The site on this target, a gamma-butyrobetaine hydroxylase-like N-terminal domain-containing protein from Nitrospirota, posed a problem of mixed chemistry. Its strands displayed valines and a tyrosine among small polar side chains, while the neighboring loops offered glutamates, glutamines and exposed backbone. A binder had to cover the greasy patches without stranding polar groups away from water.

Target sequence: MKPVPKEVMPHGGNSVRILWQDEHESIYTNVYLRESCQCAECIHEWTGEKLIPPGKISPDVRPISVTSVGNYAVSIHFSDGHQTGVYSFDLLRKICPCSLCQAA

Starting minibinder, 93 residues: GELARLRAEYARRAKEIAEKYSGEELRERAIENIVDSEGMRKYMSDSQREDAKRDSRAFLRNLLRVARENGVSAADVMEAYIQFVFEILLPPQ

Computed backbone of the complex, before any changes:
Amino acid sequence: MKPVPKEVMPHGGNSVRILWQDEHESIYTNVYLRESCQCAECIHEWTGEKLIPPGKISPDVRPISVTSVGNYAVSIHFSDGHQTGVYSFDLLRKICPCSLCQAA
Amino acid sequence: GELARLRAEYARRAKEIAEKYSGEELRERAIENIVDSEGMRKYMSDSQREDAKRDSRAFLRNLLRVARENGVSAADVMEAYIQFVFEILLPPQ
Repeated sequence: MKPVPKEVMPHGGNSVRILWQDEHESIYTNVYLRESCQCAECIHEWTGEKLIPPGKISPDVRPISVTSVGNYAVSIHFSDGHQTGVYSFDLLRKICPCSLCQAA
Repeated sequence: GELARLRAEYARRAKEIAEKYSGEELRERAIENIVDSEGMRKYMSDSQREDAKRDSRAFLRNLLRVARENGVSAADVMEAYIQFVFEILLPPQ
């Protein structure tokens, strides 16, 4: 089954919470989301190498806007000016940091 | 208003582009006919337009990859691109 969010909300001042239709809950820190961006500015298209060192991303980075892209993704604009990130729901579920998702 | 009419015109262009092109060619035609078009000159400086073109390439490459992985049509890609241009790239008026 494709993962589908029911709710996407700010959480705890430094995180984003997604409640999924299967009732699973994902909590991502803002920095973790920013570091997970797969766009051409963040990931080398040919090698898959991350192009932005982890230390360059401010620990205070936060989403300014989260916008639906069809029924399969969100676009996130970050406070550091990064606005080219598209996060599919499949990606977001795959990178969920909880121990159950990471053990799978 | 004038901006709303421009957005509607560019949405029509986007549909025409989606009917004719795919992949990287769709990306380049979208940039050429939307952000790098004459109608955008009154809303963006030359410098802002170069930044918008760069961001468009990054956004569309990412979006096209996601679209391919999810079976999304070129028309839906272009609809999302128009939203990105007018809601994210365009400087505050």

The starting design met the target mainly through helix 4, with some help from helix 5. Each mutant was compared with the best design so far, the incumbent. All structures and binding effects here were a prediction model's presumably reasonable guesses, and none was measured.

## Mutant 1: V77A

After V77A, the predicted affinity for the target was much higher. In binder helix 5, Val77 had made no steady target contact, and Ala77 only grazed the target's Tyr72. The gains appeared elsewhere: binder Arg65 hydrogen-bonded to the backbone of target Gln38, and binder Ala80 settled against target Val69. The smaller side chain may have let the helices seat more closely. This mutant became the incumbent.

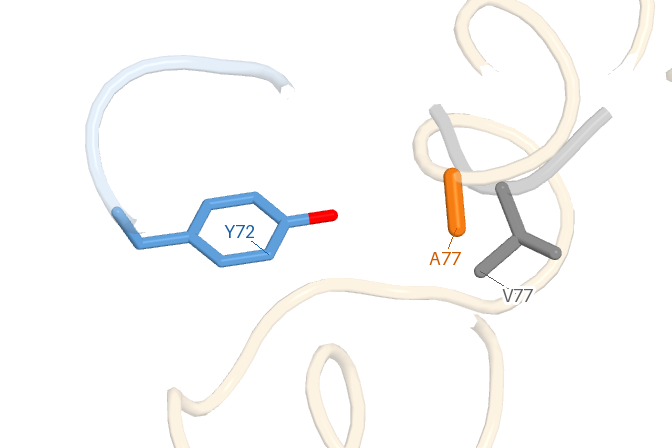
V77A beside target Tyr72, with the old side chain gray, the new one orange and the target's residues blue. The close-ups each come from a single predicted structure, whose polar contacts are dashed; the discussion ignores those that don't recur across predictions.

## Mutant 2: E69W

Here E69W was examined, and predicted binding was greatly diminished by it. Neither glutamate nor tryptophan at this helix 4 position held a steady target contact. However, binder Asn62 moved its backbone hydrogen bond from target Thr84 to Val86, and binder Gln83 lost its bond to the backbone of target Ser68. The bulky ring perhaps disturbed the fit indirectly, and the swap was dropped.

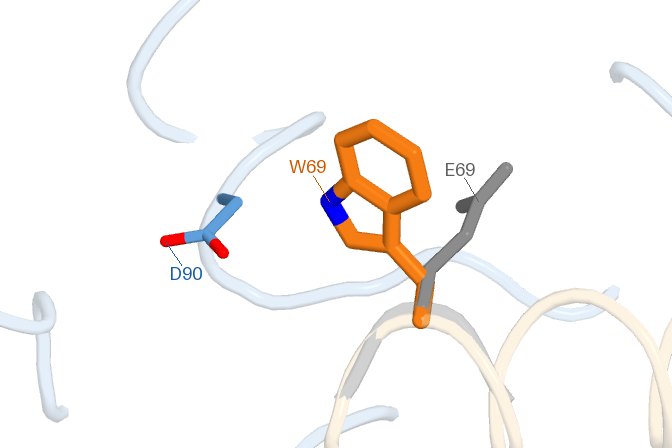
E69W, shown with target Asp90.

## Mutant 3: F59E

Honestly, the F59E mutant looked like a large step backward in the predictions. Phe59, in binder helix 4, had rested on target Thr84 and Val86, whereas glutamate merely brushed them and target Gln83. Binder Leu63 reached Val86, but binder Asp55 and Ala58 lost their packing. A carboxylate is costly to pull out of water and was probably a poor cover for this patch, so Phe59 stayed.

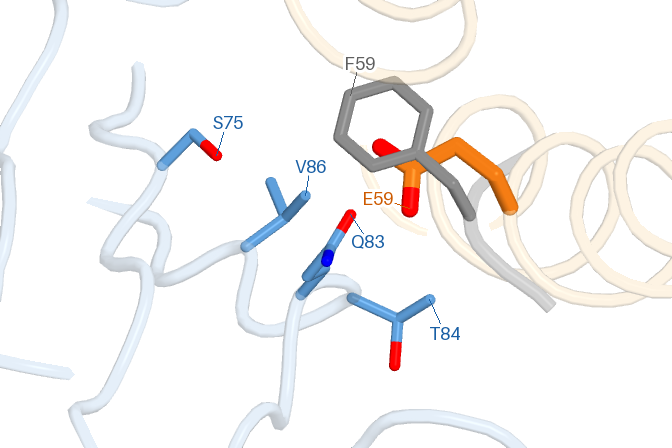
F59E among target Ser75, Gln83, Thr84 and Val86.

## Mutant 4: F59S

In the F59S variant, the binder's modelled hold on the target was far weaker. Serine kept only a faint touch on target Thr84. Binder Leu63 again met target Val86, but binder Asp55 came off Thr84, and binder Gln83 let go of target Thr67 and Ser68. Since a neutral replacement also fared badly, the likely common cause was loss of the large nonpolar ring. The incumbent stood.

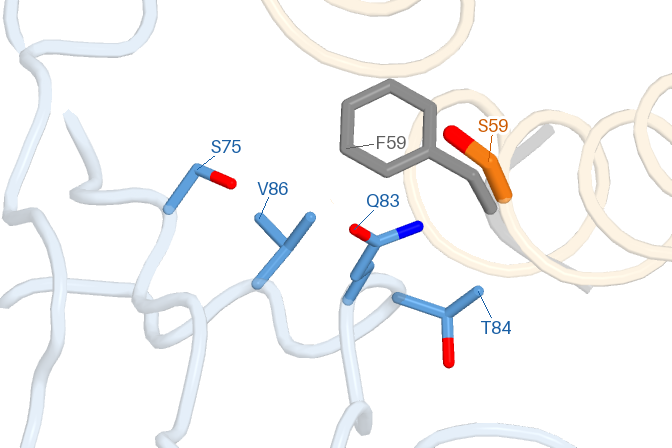
F59S with target Ser75, Gln83, Thr84 and Val86.

## Mutant 5: N62T and R65T

After N62T and R65T, both in helix 4, the computed affinity was about the same. Binder Asn62 had lain against target Cys39 and Val86 and bonded to the backbone of Thr84, while threonine kept only Val86. Binder Thr65 gave up arginine's bond to target Gln38, and binder Val66 slipped off Val86. The contacts did not explain why these losses cost so little. Neither swap was kept.

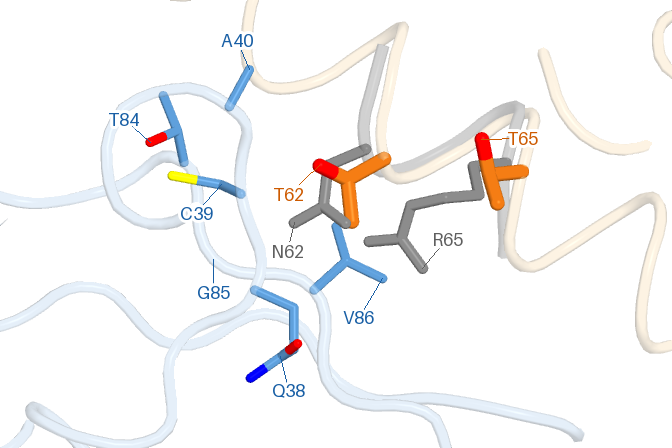
N62T and R65T facing target Gln38, Cys39, Thr84 and Val86.

## Mutant 6: A58I and I88N

Here A58I and I88N were examined together, and predicted binding was enhanced. In helix 4, Ile58 kept alanine's contacts with target Glu41 and Thr84 and extended to Cys39. In helix 5, Asn88 replaced isoleucine's packing against target Gln83 with hydrogen bonds to that residue and target His77. Target Glu41 also gained a salt bridge from binder Arg54 and was no longer close to the like charge of binder Asp55.

Each swap plausibly suited its surroundings, one adding nonpolar surface and the other pairing with polar groups, but the credit could not be divided. Both entered the incumbent.

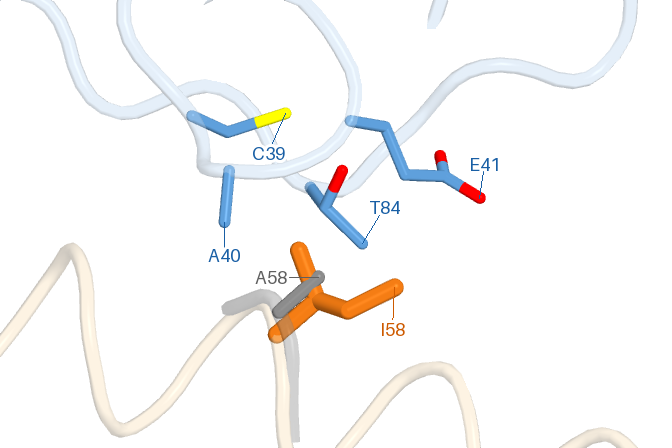
A58I against target Cys39, Ala40, Glu41 and Thr84.

## Mutant 7: F84T

The F84T mutant looked like a step backward in the model. Binder Phe84, in helix 5, had leaned on target Gln83, but threonine only skimmed target Ser75. Binder Phe59 and Leu89 picked up contacts, yet binder Asn88 lost its hydrogen bond to target Gln83. The ring may have helped hold that glutamine in position, and Phe84 was retained.

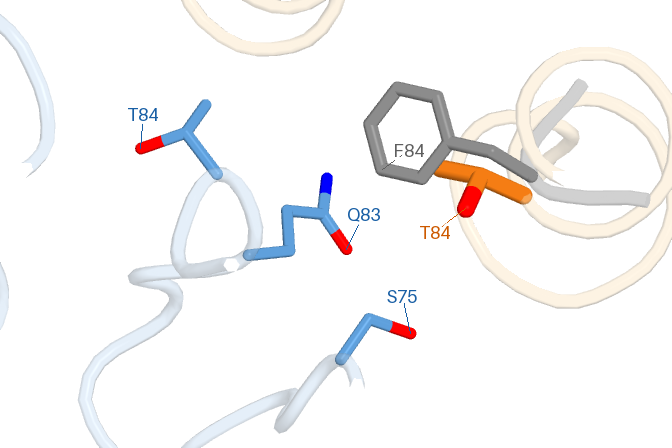
F84T near target Ser75, Gln83 and Thr84.

## Mutant 8: A80D

In the A80D variant, the binder's predicted hold was essentially unchanged. Aspartate at this helix 5 position preserved alanine's contact with target Val69 and added a hydrogen bond to the backbone of Gly70. The new bond perhaps only repaid the cost of partly dehydrating a charge. The incumbent kept Ala80.

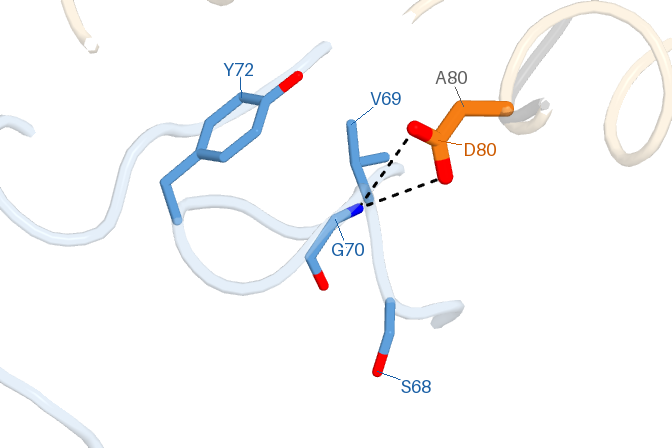
A80D alongside target Ser68, Val69, Gly70 and Tyr72.

## Mutant 9: A77V and N88Y

After A77V and N88Y, the expected affinity was much lower. The restored Val77 pressed on target Tyr72, while Tyr88 traded asparagine's bonds to target His77 and Gln83 for bonds to target Ser65 and Thr67. Binder Gln83 lost its link to the backbone of target Ser68. Extra bulk may have displaced helix 5. Valine's earlier showing made it a suspect, though tyrosine's share was unknown, and both swaps were discarded.

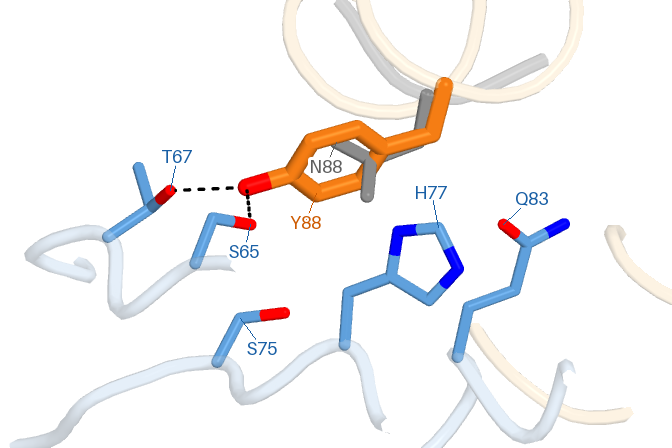
N88Y with target Ser65, Thr67, Ser75, His77 and Gln83.

## Mutant 10: D55Y and N88L

Here D55Y and N88L were examined, and modelled binding was diminished by them. Asp55, in binder helix 4, had hydrogen-bonded to target Gln83 and sat against Thr84, but tyrosine scarcely met either. Binder Leu88 lay against target His77 and Gln83 without asparagine's ability to bond to them. Depriving that glutamine of polar partners was a plausible cause, although neither swap was isolated. The incumbent remained.

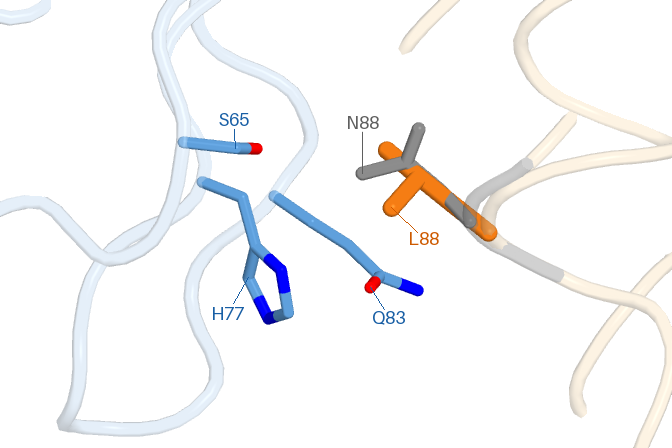
N88L beside target Ser65, His77 and Gln83.

## Mutant 11: E87K

Honestly, the E87K mutant looked like a wash in the predictions. Binder Glu87, in helix 5, had just brushed target Thr67, and lysine made similarly light contact with target Ser65 and Thr67. A side chain left largely in water beside neutral residues could presumably carry either charge. The swap was not carried forward.

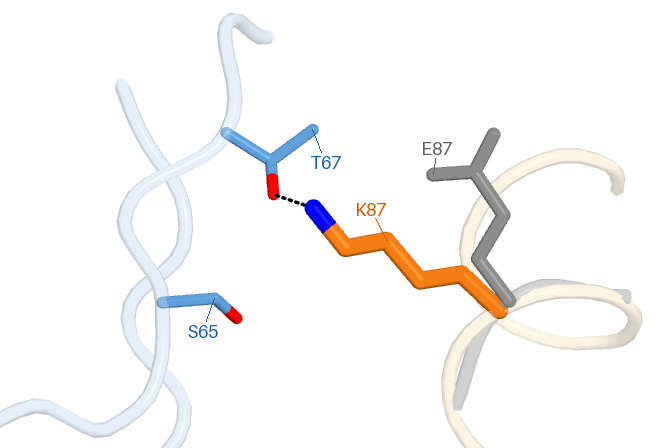
E87K near target Ser65 and Thr67.

## Mutant 12: S47D

In the S47D variant, the computed hold on the target was about the same. Binder position 47 lay early in helix 4, where neither serine nor aspartate made lasting contact with the target. The added charge was probably too remote to matter, and Ser47 stayed.

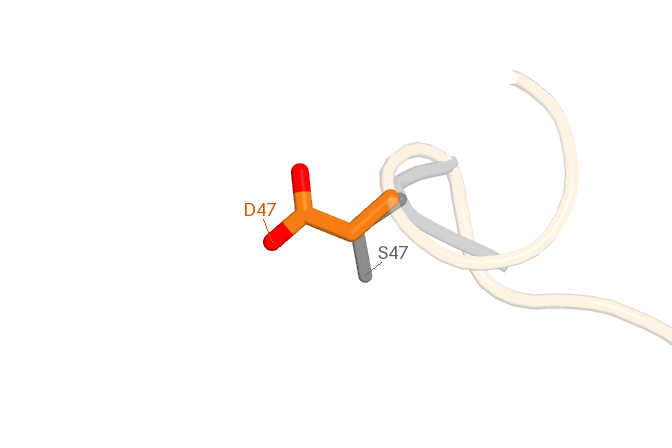
S47D, with no target residue close enough to be drawn.

## Mutant 13: F84Y

After F84Y, the predicted affinity was lower. Tyrosine preserved the ring's contact with target Gln83 and even hydrogen-bonded to its backbone. As with threonine at this position, however, binder Asn88 lost its own bond to that glutamine. The shared loss suggested that phenylalanine best supported the neighboring interaction, and that a new bond could come at the expense of an old one. The swap was dropped.

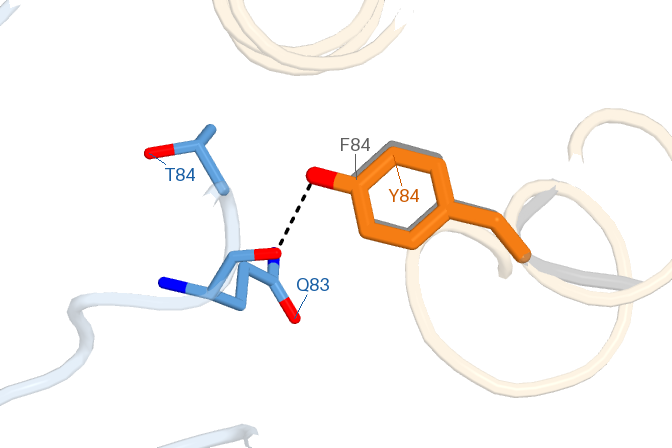
F84Y against target Gln83 and Thr84.

## Mutant 14: N70Q

Here N70Q was examined, and predicted binding was essentially unaffected. At the end of binder helix 4, Asn70 had bonded to target Lys2 and rested on Tyr72. The longer glutamine did both and also bonded to target Asp90, but the salt bridge between binder Arg54 and target Glu41 disappeared. Gain and loss may have cancelled, and the incumbent kept Asn70.

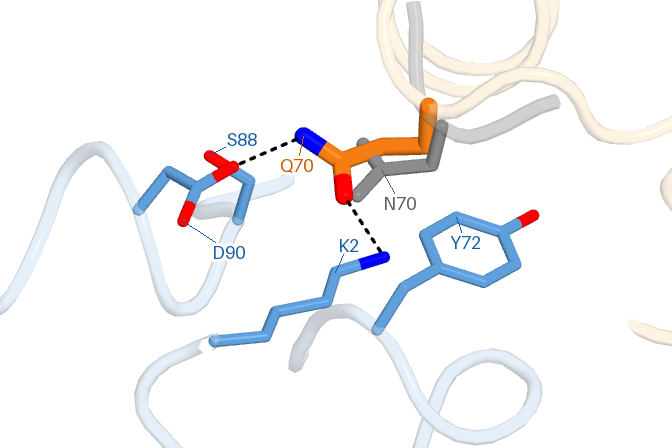
N70Q among target Lys2, Tyr72, Ser88 and Asp90.

## Mutant 15: I58H

The I58H mutant looked like a step backward for predicted binding. Histidine still met target Glu41 and Thr84 but lost isoleucine's contact with Cys39, and binder Arg54 no longer paired with Glu41. Alanine had missed Cys39 too, so a branched nonpolar side chain seemed to fill this spot better than a methyl group or a flat polar ring. Ile58 was retained.

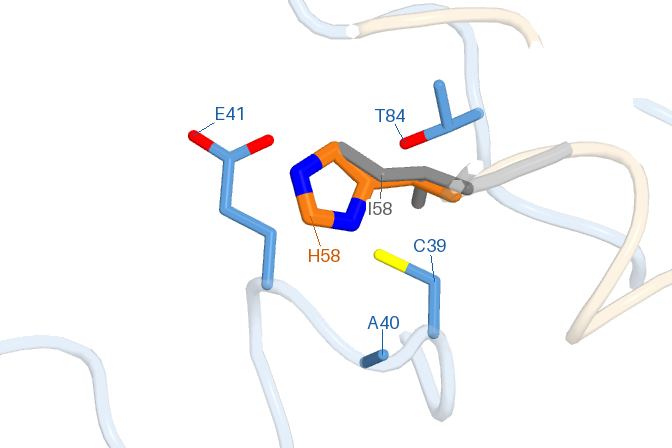
I58H facing target Cys39, Ala40, Glu41 and Thr84.

## Mutant 16: N62F

In the N62F variant, the binder's modelled hold was far weaker. Phenylalanine kept contact with target Cys39 and Val86 and added Gln38, but could not make asparagine's bond to the backbone of Thr84. Binder Asn88 also lost its bond to target Gln83. The earlier mutant carrying Thr62 had shed that backbone bond without evident cost, so crowding by the rigid ring was the likelier problem. The swap was discarded.

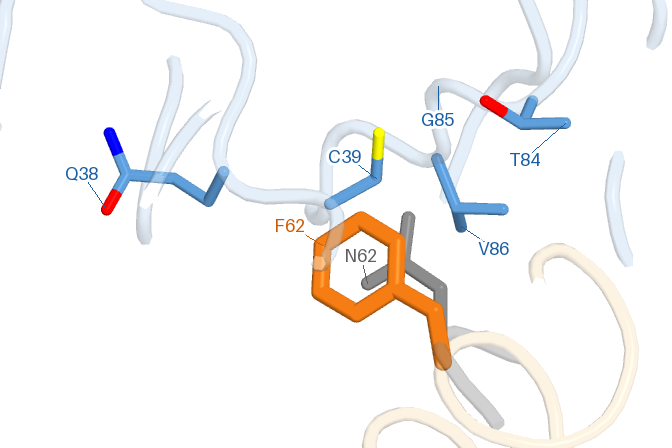
N62F amid target Gln38, Cys39, Thr84, Gly85 and Val86.

## Mutant 17: V66Y and N88H

After V66Y and N88H, the computed affinity was much lower. In helix 4, Tyr66 met the same target residues as valine had, namely Tyr72, Val86 and Ser88. Binder His88 made only glancing contacts where asparagine had bonded to target His77 and Gln83. Meanwhile binder Asn62 lost its packing and its hydrogen bond, and binder Asp55 again approached the like charge of target Glu41. Tyrosine might have propped the helix away, but the swaps could not be judged separately. Neither was kept.

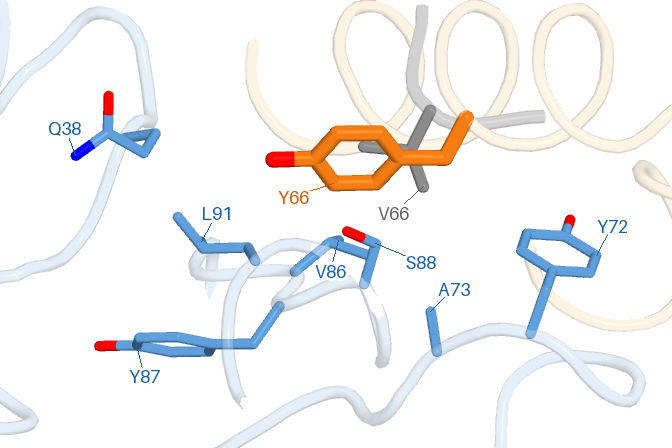
V66Y with target residues including Tyr72, Ala73, Val86 and Ser88.

## Mutant 18: N62L

Here N62L was examined, and predicted binding was enhanced by it. Leucine gave up asparagine's bond to the backbone of target Thr84, kept Cys39 and Val86, and added Gln38 and Gly85. It seemed to offer more nonpolar coverage than asparagine or threonine while fitting more easily than phenylalanine. This mutant became the incumbent.

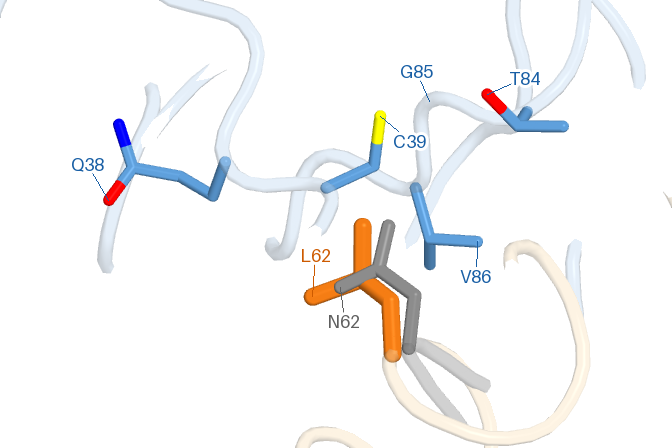
N62L amid target Gln38, Cys39, Thr84, Gly85 and Val86.

## The design and the site

The best design overall carried V77A, A58I, I88N and N62L. It was predicted to bind far better than the start, with a confidently modelled interface.

Final sequence: GELARLRAEYARRAKEIAEKYSGEELRERAIENIVDSEGMRKYMSDSQREDAKRDSRIFLRLLLRVARENGVSAADAMEAYIQFVFENLLPPQ

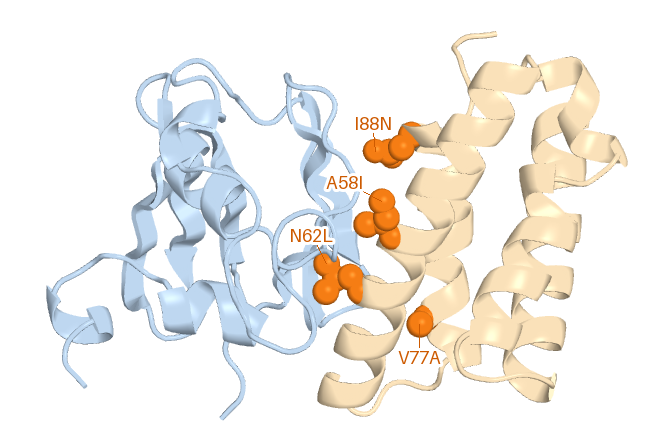
The whole final complex, with the target pale blue, the binder pale orange and the side chains that differ from the start as orange spheres.

The predictions favored a nonpolar ridge on binder helix 4, made of Ile58, Phe59, Leu62 and Val66, laid across target Cys39, Thr84, Val86 and Tyr72. Shape appeared to matter, with a branched chain preferred at 58, a large ring at 59 and a medium aliphatic chain at 62. Polar residues bordered the ridge. Binder Arg54 and Arg61 paired with target Glu41 and Glu45, while binder Asp55, Arg65 and Asn70 bonded to target Gln83, Gln38 and Lys2, though these links were not individually shown to be necessary.

On helix 5, the predictions favored a small residue at 77 and phenylalanine at 84, with binder Gln83 bonded to the backbone of target Ser68. Asparagine at 88 appeared to suit target Gln83, although that position was never changed alone. Swaps at binder positions 47, 70, 80 and 87 made little difference, even when they added a hydrogen bond. The changes to avoid, by these predictions, were a small polar or acidic residue at 59, histidine at 58, threonine or tyrosine at 84, and bulky rings at 62, 69 and possibly 66.